The target is AmmeMemoRadiSam system protein B from Thermococci, possibly just one domain of it, and the binder is a nanobody.

Target sequence: MVIASTDMMHYGYAYGYMPFRARGDDLLGRIREWDFRVIQKILEFDYKGMFDEIRKMDHTMCGPGGVATAIVFSRLSGAVEAEVLHYTTSFEVSRSTDAIVGYVSIVMRKA

Starting nanobody: DVQLVESGGGLVQPGGSLRLSCAASESIFSHRMMAWYRQGPGEQRELVAVILADGLTFYADSVKGRFTISRDNAKNMVYLLMSNLRPEDTAVYYCNRSPLGPWGQGTQVTVSS

Predicted structure:
Amino acid sequence: MVIASTDMMHYGYAYGYMPFRARGDDLLGRIREWDFRVIQKILEFDYKGMFDEIRKMDHTMCGPGGVATAIVFSRLSGAVEAEVLHYTTSFEVSRSTDAIVGYVSIVMRKA
Amino acid sequence: DVQLVESGGGLVQPGGSLRLSCAASESIFSHRMMAWYRQGPGEQRELVAVILADGLTFYADSVKGRFTISRDNAKNMVYLLMSNLRPEDTAVYYCNRSPLGPWGQGTQVTVSS
Repeated sequence: MVIASTDMMHYGYAYGYMPFRARGDDLLGRIREWDFRVIQKILEFDYKGMFDEIRKMDHTMCGPGGVATAIVFSRLSGAVEAEVLHYTTSFEVSRSTDAIVGYVSIVMRKA
Repeated sequence: DVQLVESGGGLVQPGGSLRLSCAASESIFSHRMMAWYRQGPGEQRELVAVILADGLTFYADSVKGRFTISRDNAKNMVYLLMSNLRPEDTAVYYCNRSPLGPWGQGTQVTVSS
């Protein structure tokens, strides 16, 4: 069993990264969907596709090399399932839209 | 072992709607992420929608705003409500947790005028 946890998008004026604009609850939904384009590749054990998406999006995910290592190690260890255990944003705590960070925890395990 | 049975597919006109169902044994479904995949003619299987154990959902860009994944833990069911269907949504749809299988029979969705 391998667990990867990482910061995903760093959205907002404070980060100089606003690939889209939206208001209220729609903003959080857009951020979640933006992060999912990368998360989807991780769930497929597709670390090359993960890097391709990050490059296309100019995505601000922390430590993609470490996540790629976790993918490879988990597959060599017999993992066949990848599951998002938790996804959240800093907005859930700070309630600020000036700077929003996505967070994800993913487990990779045998069936 | 878990068996996953997909149903609810059919032939529908563009702009139409369908609701797909996925039934599984109750011991596994309610505390885990579940997903819908699809495979169109000559295409690779692709992830379409995901629902987490806590109910949070994710969607592929191609279906965002048109598809809704949901679950009923009491019945060990996962659903995919598909609206405003397009010809490119034509595929066999599968539910699973693993991108590597094993896969059920799936349910065919055909969108054609």

Numbering runs sequentially along each chain and follows no antibody scheme. The structures and every effect on binding described here come from computation, not experiment.

The starting design lies across helices and strands of the target. CDR2 and framework Leu47 cover a patch around target Phe36 and Tyr87, while binder Asp61 and Lys64 form salt bridges with target Arg37 and Glu33. In CDR1, Met33 rests against target Leu43 and the strand carrying Glu83 and Val84. CDR3 reaches target Glu44, Phe45 and Val80, and binder Arg32 and Arg97 both pair with target Glu81. Each design below is compared with the parent, meaning the best design so far.

Design 1 makes the mutations L56Y, F58L and R97V. Leu56 and Phe58 both lie against target Arg32 and Tyr87, Phe58 also meets target Phe36, and Arg97 pairs with target Glu81. How does this compare with the start?

Prediction: Affinity is much lower, and no reliable pose emerges. Valine cannot form the salt bridge, and the other mutations may disturb CDR2 packing, but their effects cannot be separated.

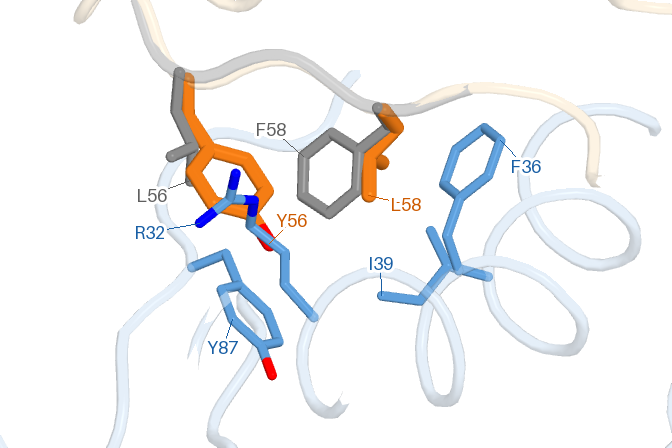
F58L and L56Y on the parent's pose, with old side chains gray, new ones orange, and target Arg32, Phe36, Ile39 and Tyr87 blue. Only one of the repeated predictions is pictured each time, with dashes for its possible hydrogen bonds; a bond that most other predictions lack is treated as absent in the text.

Design 2 combines L52F and P99L. Leu52 touches target Val84, and Pro99 sits against target Glu44 and Phe45. What follows from enlarging both?

Prediction: The model cannot place the nanobody confidently, and affinity is far lower. Phenylalanine may crowd the strand, or CDR3 may need proline's rigidity.

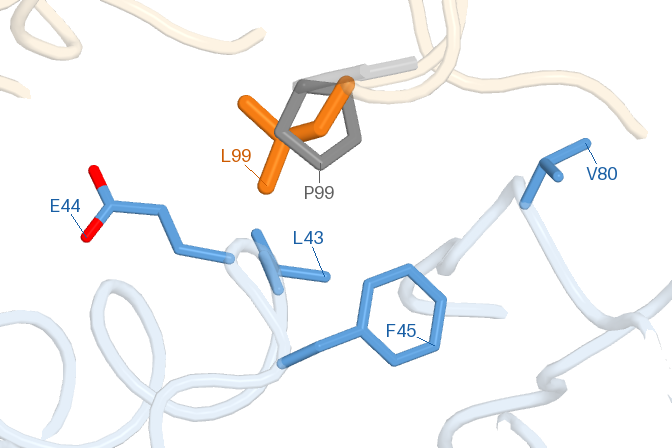
P99L on the parent's pose, beside target Leu43, Glu44, Phe45 and Val80.

Design 3 carries R32N and V50F. Binder Arg32 pairs with target Glu81 but also lies near the positive target Arg109, while Val50 contacts target Phe36. How does affinity respond?

Prediction: It is much lower, with the binding mode uncertain. Asparagine would remove a possible repulsion at the price of a salt bridge, and a ring may not fit in valine's space.

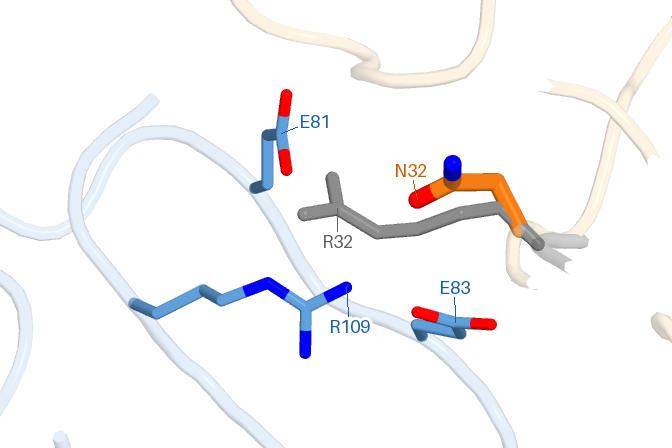
R32N on the parent's pose, near target Glu81, Glu83 and Arg109.

Design 4 introduces M33A and Y59F. Met33 nestles against target Leu43, Glu83 and Val84, with a backbone hydrogen bond to Glu83. Tyr59 only grazes target Phe36. What does trimming them do?

Prediction: Affinity ends up far lower, and no convincing pose is found. Losing methionine's long nonpolar side chain is the likelier cause, although tyrosine's hydroxyl goes at the same time.

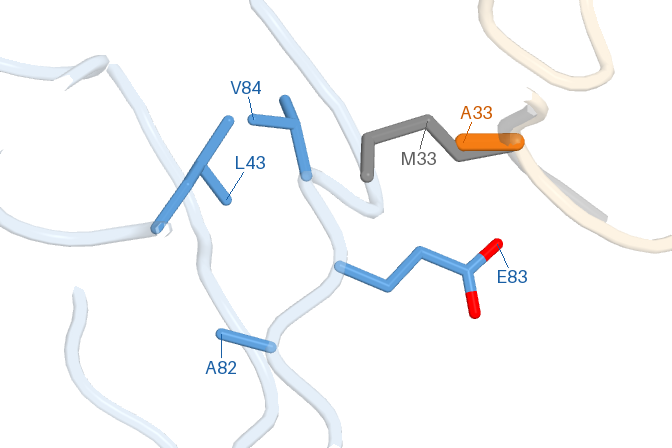
M33A on the parent's pose, facing target Leu43, Ala82, Glu83 and Val84.

Design 5 pairs F58Y with L100P. Phe58 meets target Arg32, Phe36 and Tyr87, and Leu100 lies on target Phe45 and Val80. Which way does affinity move?

Prediction: Sharply lower, without a dependable pose. A second consecutive proline could distort CDR3 and give up leucine's hydrophobic contact, while the added hydroxyl at 58 may be awkward to bury.

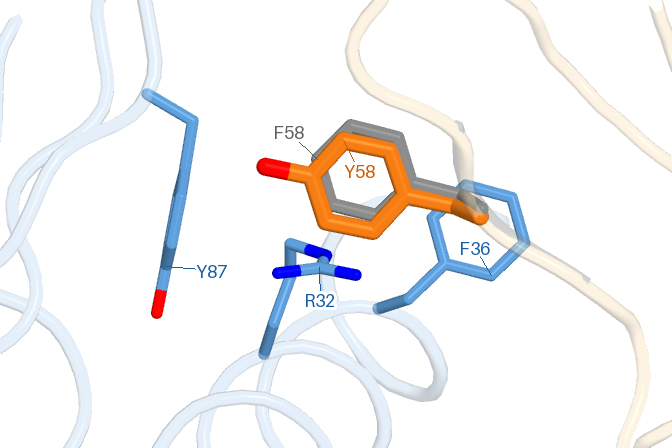
F58Y on the parent's pose, among target Arg32, Phe36 and Tyr87.

Design 6 has Y59W and S98E. Tyr59 brushes target Phe36, and Ser98 hydrogen-bonds to the backbone of target Val80. What is the effect?

Prediction: This design has much lower affinity and an unresolved pose. Glutamate would bring negative charge close to target Glu81, a plausible penalty, though tryptophan's bulk may contribute.

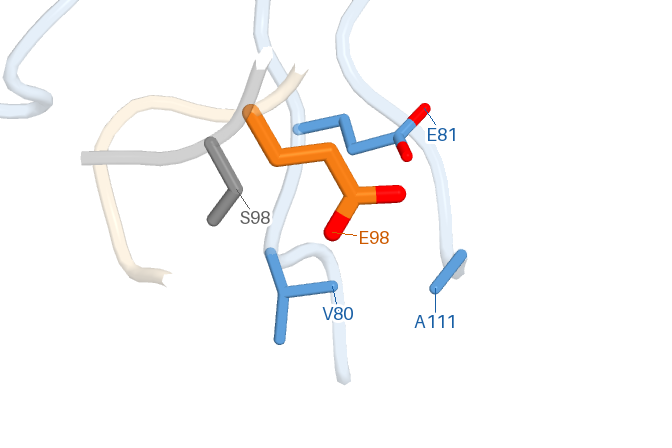
S98E on the parent's pose, near target Val80, Glu81 and Ala111.

Design 7 makes S30R in CDR1 and G101L in CDR3. Neither original residue has a lasting contact with the target. What happens to affinity?

Prediction: It is higher, and this design becomes the parent. Arg30 makes no steady contact, but Leu101 now lies against target Glu81. Ser98 also packs there and moves its hydrogen bond from the backbone of target Val80 to that of Ala82, while Pro99 leaves target Phe45. Leucine may add useful packing or steady the loop, though Arg30 could help indirectly.

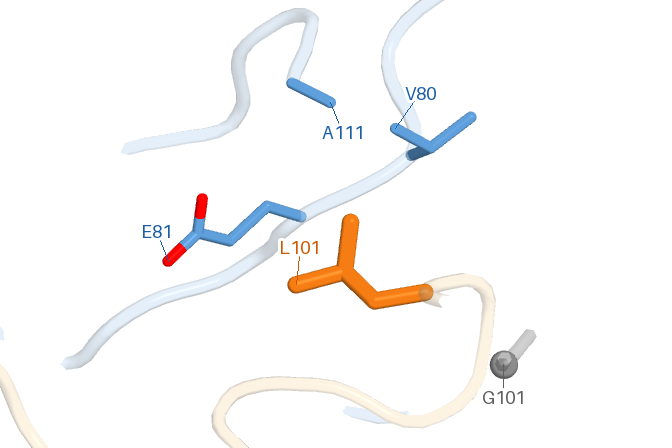
G101L beside target Val80, Glu81 and Ala111.

Design 8 adds M34L and T57P. Met34 has no persistent target contact, and Thr57 hydrogen-bonds through its backbone to target Arg32. How does it fare?

Prediction: Affinity is higher, so both mutations join the parent. Pro57 keeps the backbone bond, and Leu34 stays clear of the target. Ser98 switches its hydrogen bond back to target Val80, and Leu101 leaves target Glu81. These contacts do not explain the gain. Proline may hold CDR2 in a suitable shape, or leucine may improve the nanobody's internal packing.

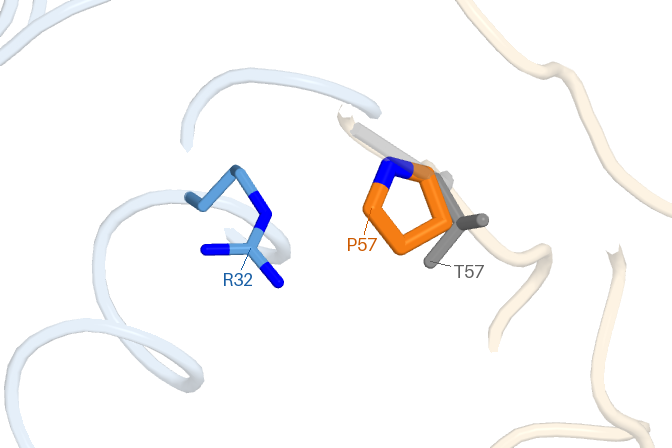
T57P next to target Arg32.

Design 9 tries M33R and S98V. Met33 contacts target Leu43, Glu83 and Val84, while Ser98 bonds to the target's Val80 backbone and touches its Glu81. What comes of this exchange?

Prediction: Affinity is far lower. Arg33 retains target Leu43 and the backbone bond to Glu83, and adds a hydrogen bond to Gln40. Val98 meets target Phe45, and binder Tyr37 bonds to target Glu44. However, serine's hydrogen bond is gone, and binder Leu47, Leu52 and Leu56 lose target Phe36, Val84 and Tyr87, respectively. The new polar contacts apparently cannot repay the lost packing.

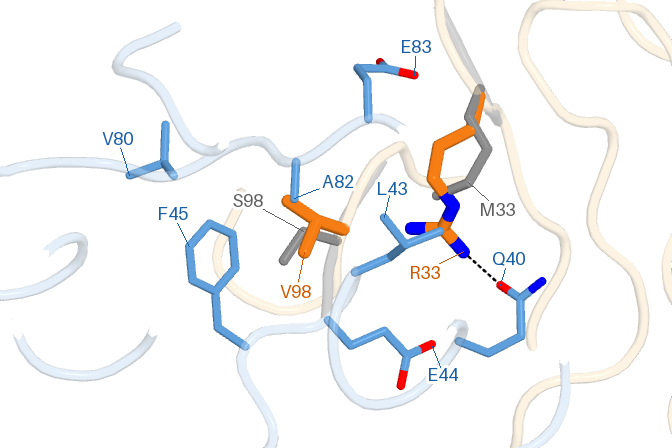
M33R and S98V near target Gln40, Leu43, Glu44, Phe45, Val80 and Glu83, with the parent laid onto the new pose.

Design 10 combines F58M and L100R. Phe58 lies among target Arg32, Phe36 and Tyr87, and Leu100 now touches target Phe45, Arg75 and Val80. Where does affinity land?

Prediction: It is about the same, and the parent stays. Both new side chains keep those partners, although Arg100 puts positive charge near target Arg75. Ser98 shifts its bond to target Ala82, and Leu101 regains target Glu81. Methionine and arginine's hydrocarbon stem seem able to supply the packing, but a gain from one could mask a cost from the other.

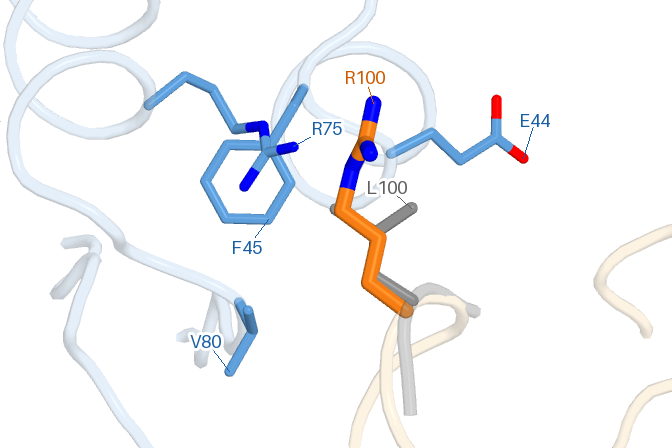
L100R among target Glu44, Phe45, Arg75 and Val80.

Design 11 carries L52M and L101A. In the parent, Leu52 contacts target Val84 and Leu101 contacts target Val80. What does replacing these leucines do?

Prediction: Much lower affinity results, with no trustworthy pose. Alanine gives up most of the side chain introduced in design 7, and position 52 may prefer leucine's compact, branched shape. Either could be responsible.

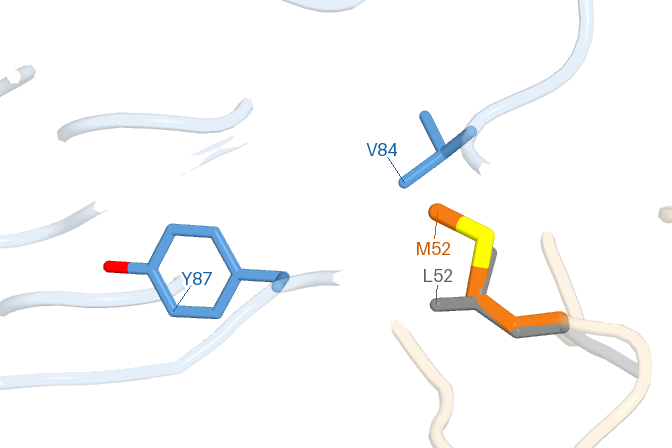
L52M on the parent's pose, near target Val84 and Tyr87.

Design 12 makes I28D, F58M and Y59H. Ile28 has no steady contact, Phe58 packs against target Arg32, Phe36 and Tyr87, and Tyr59 skims target Phe36. How does the combination compare?

Prediction: Affinity is higher, and all three mutations are carried forward. Asp28 remains off the interface, Met58 keeps phenylalanine's partners, and His59 lightly touches target Glu33 and Phe36. Binder Asp61 regains packing against target Arg37, Ser98 bonds to target Ala82 instead of Val80, and Leu101 meets target Glu81. Flexible methionine and the smaller histidine may let CDR2 settle better, but no single mutation can be credited.

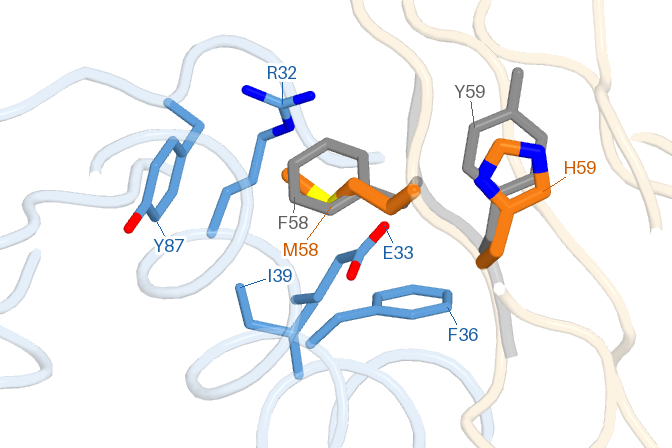
F58M and Y59H near target Arg32, Glu33, Phe36, Ile39 and Tyr87.

Design 13 introduces V50W and L100W. Val50 sits against target Phe36, and Leu100 against target Phe45, Arg75 and Val80. What do two tryptophans do here?

Prediction: They leave affinity far lower and the pose in doubt. Crowding is plausible, especially at 50, where phenylalanine also accompanied a large loss.

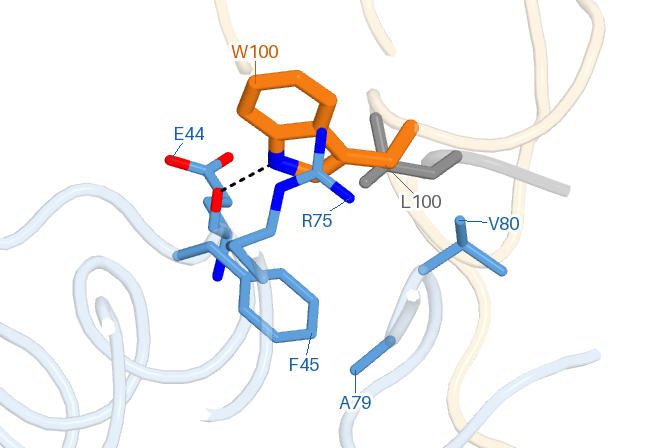
L100W beside target Glu44, Phe45, Arg75, Ala79 and Val80.

Design 14 pairs M33R with P57W. Met33 lies against target Leu43, Glu83 and Val84, and the Pro57 backbone bonds to target Arg32. What is the result?

Prediction: Affinity is much lower, and the nanobody shifts. Arg33 keeps target Leu43 and forms a salt bridge with Glu44, but loses the strand. Trp57 makes no lasting contact. Binder Tyr37, Val50 and Leu52 pick up target Glu44, Gln40 and Phe36, while binder Leu47, Leu56 and Met58 lose target Phe36, Tyr87 and Arg32. As in design 9, arginine may draw the binder toward polar partners at the expense of its fit.

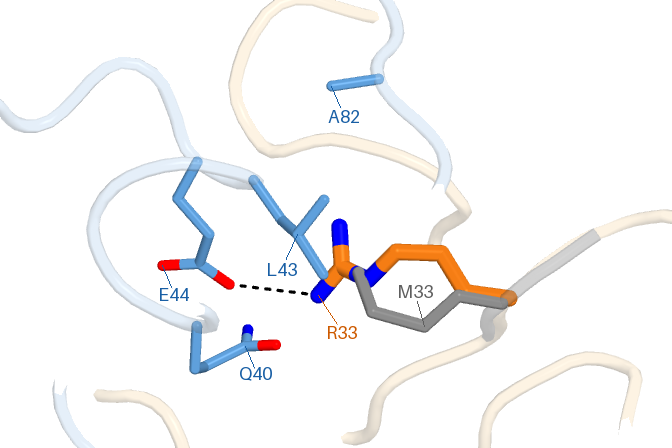
M33R near target Gln40, Leu43, Glu44 and Ala82, with the parent laid onto the new pose.

Design 15 has P57G and L100R. Pro57 makes its backbone bond to target Arg32, and Leu100 contacts target Phe45, Arg75 and Val80. How does affinity change?

Prediction: It is far lower, and no pose is convincing. Since design 10 accommodates Arg100, suspicion falls on glycine loosening CDR2, although the two designs also differ elsewhere.

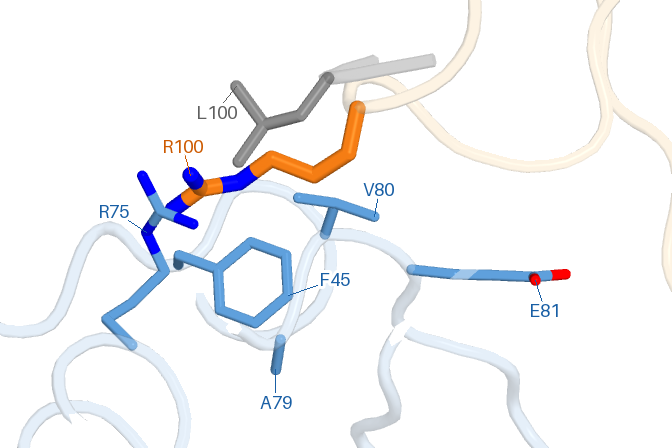
L100R on the parent's pose, near target Phe45, Arg75, Ala79, Val80 and Glu81.

Design 16 makes P99L and L101P. Pro99 only just reaches target Leu43 and Glu44, and Leu101 rests on target Glu81. What does swapping these residues do?

Prediction: The swap gives much lower affinity and an uncertain binding mode. Moving proline probably reshapes CDR3. Both designs containing P99L fare poorly, though neither tests it alone.

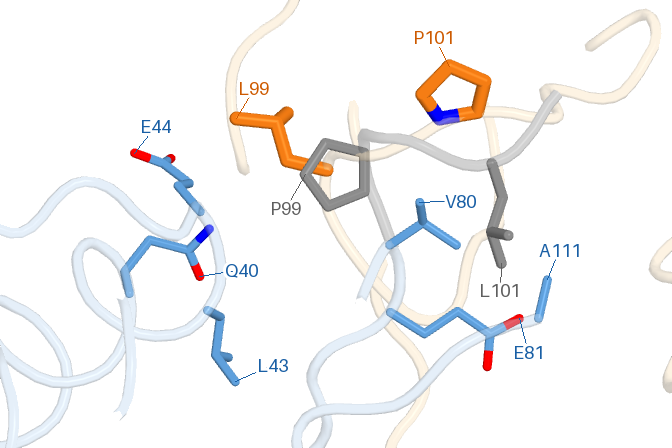
P99L and L101P near target Gln40, Leu43, Glu44, Val80, Glu81 and Ala111.

The best design overall is design 12, which carries I28D, S30R, M34L, T57P, F58M, Y59H and G101L. Its predicted affinity is far higher than the starting design's, and its interface is modelled with confidence.

Final nanobody: DVQLVESGGGLVQPGGSLRLSCAASESDFRHRMLAWYRQGPGEQRELVAVILADGLPMHADSVKGRFTISRDNAKNMVYLLMSNLRPEDTAVYYCNRSPLLPWGQGTQVTVSS

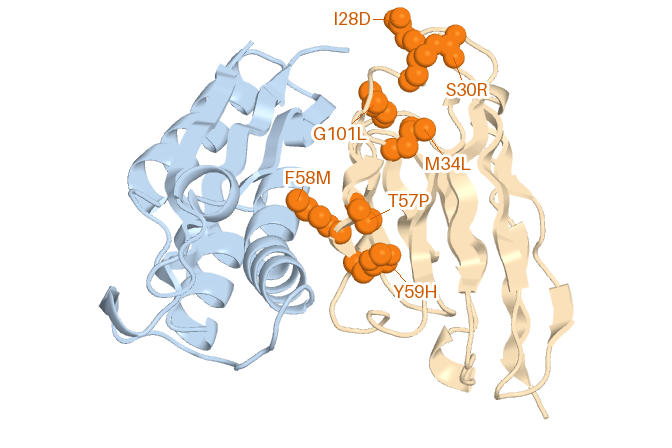
The final complex, with the target pale blue, the binder pale orange and side chains that differ from the start as orange spheres.

Because mutations always come in groups, preferences at single positions remain inferences. The predictions favor moderately sized nonpolar side chains across the center of the interface: binder Leu47, Val50, Leu56 and Met58 over the target's Phe36 and Tyr87 patch, Leu52 on target Val84, and Met33 between target Leu43 and the strand. Phenylalanine also serves at 58. Position 57 needs to present its backbone to target Arg32, which proline does well.

Around this core, the predictions favor complementary charges, with binder Arg32 and Arg97 at target Glu81 and binder Asp61 at target Arg37. In CDR3 they favor a small hydrogen-bonding serine at 98, proline at 99, and leucines at 100 and 101 against target Phe45, Val80 and Glu81, although arginine can be tolerated at 100. They argue against bulky rings at 50 and 52, alanine or arginine at 33, glycine or tryptophan at 57, glutamate or valine at 98, and prolines at 100 or 101.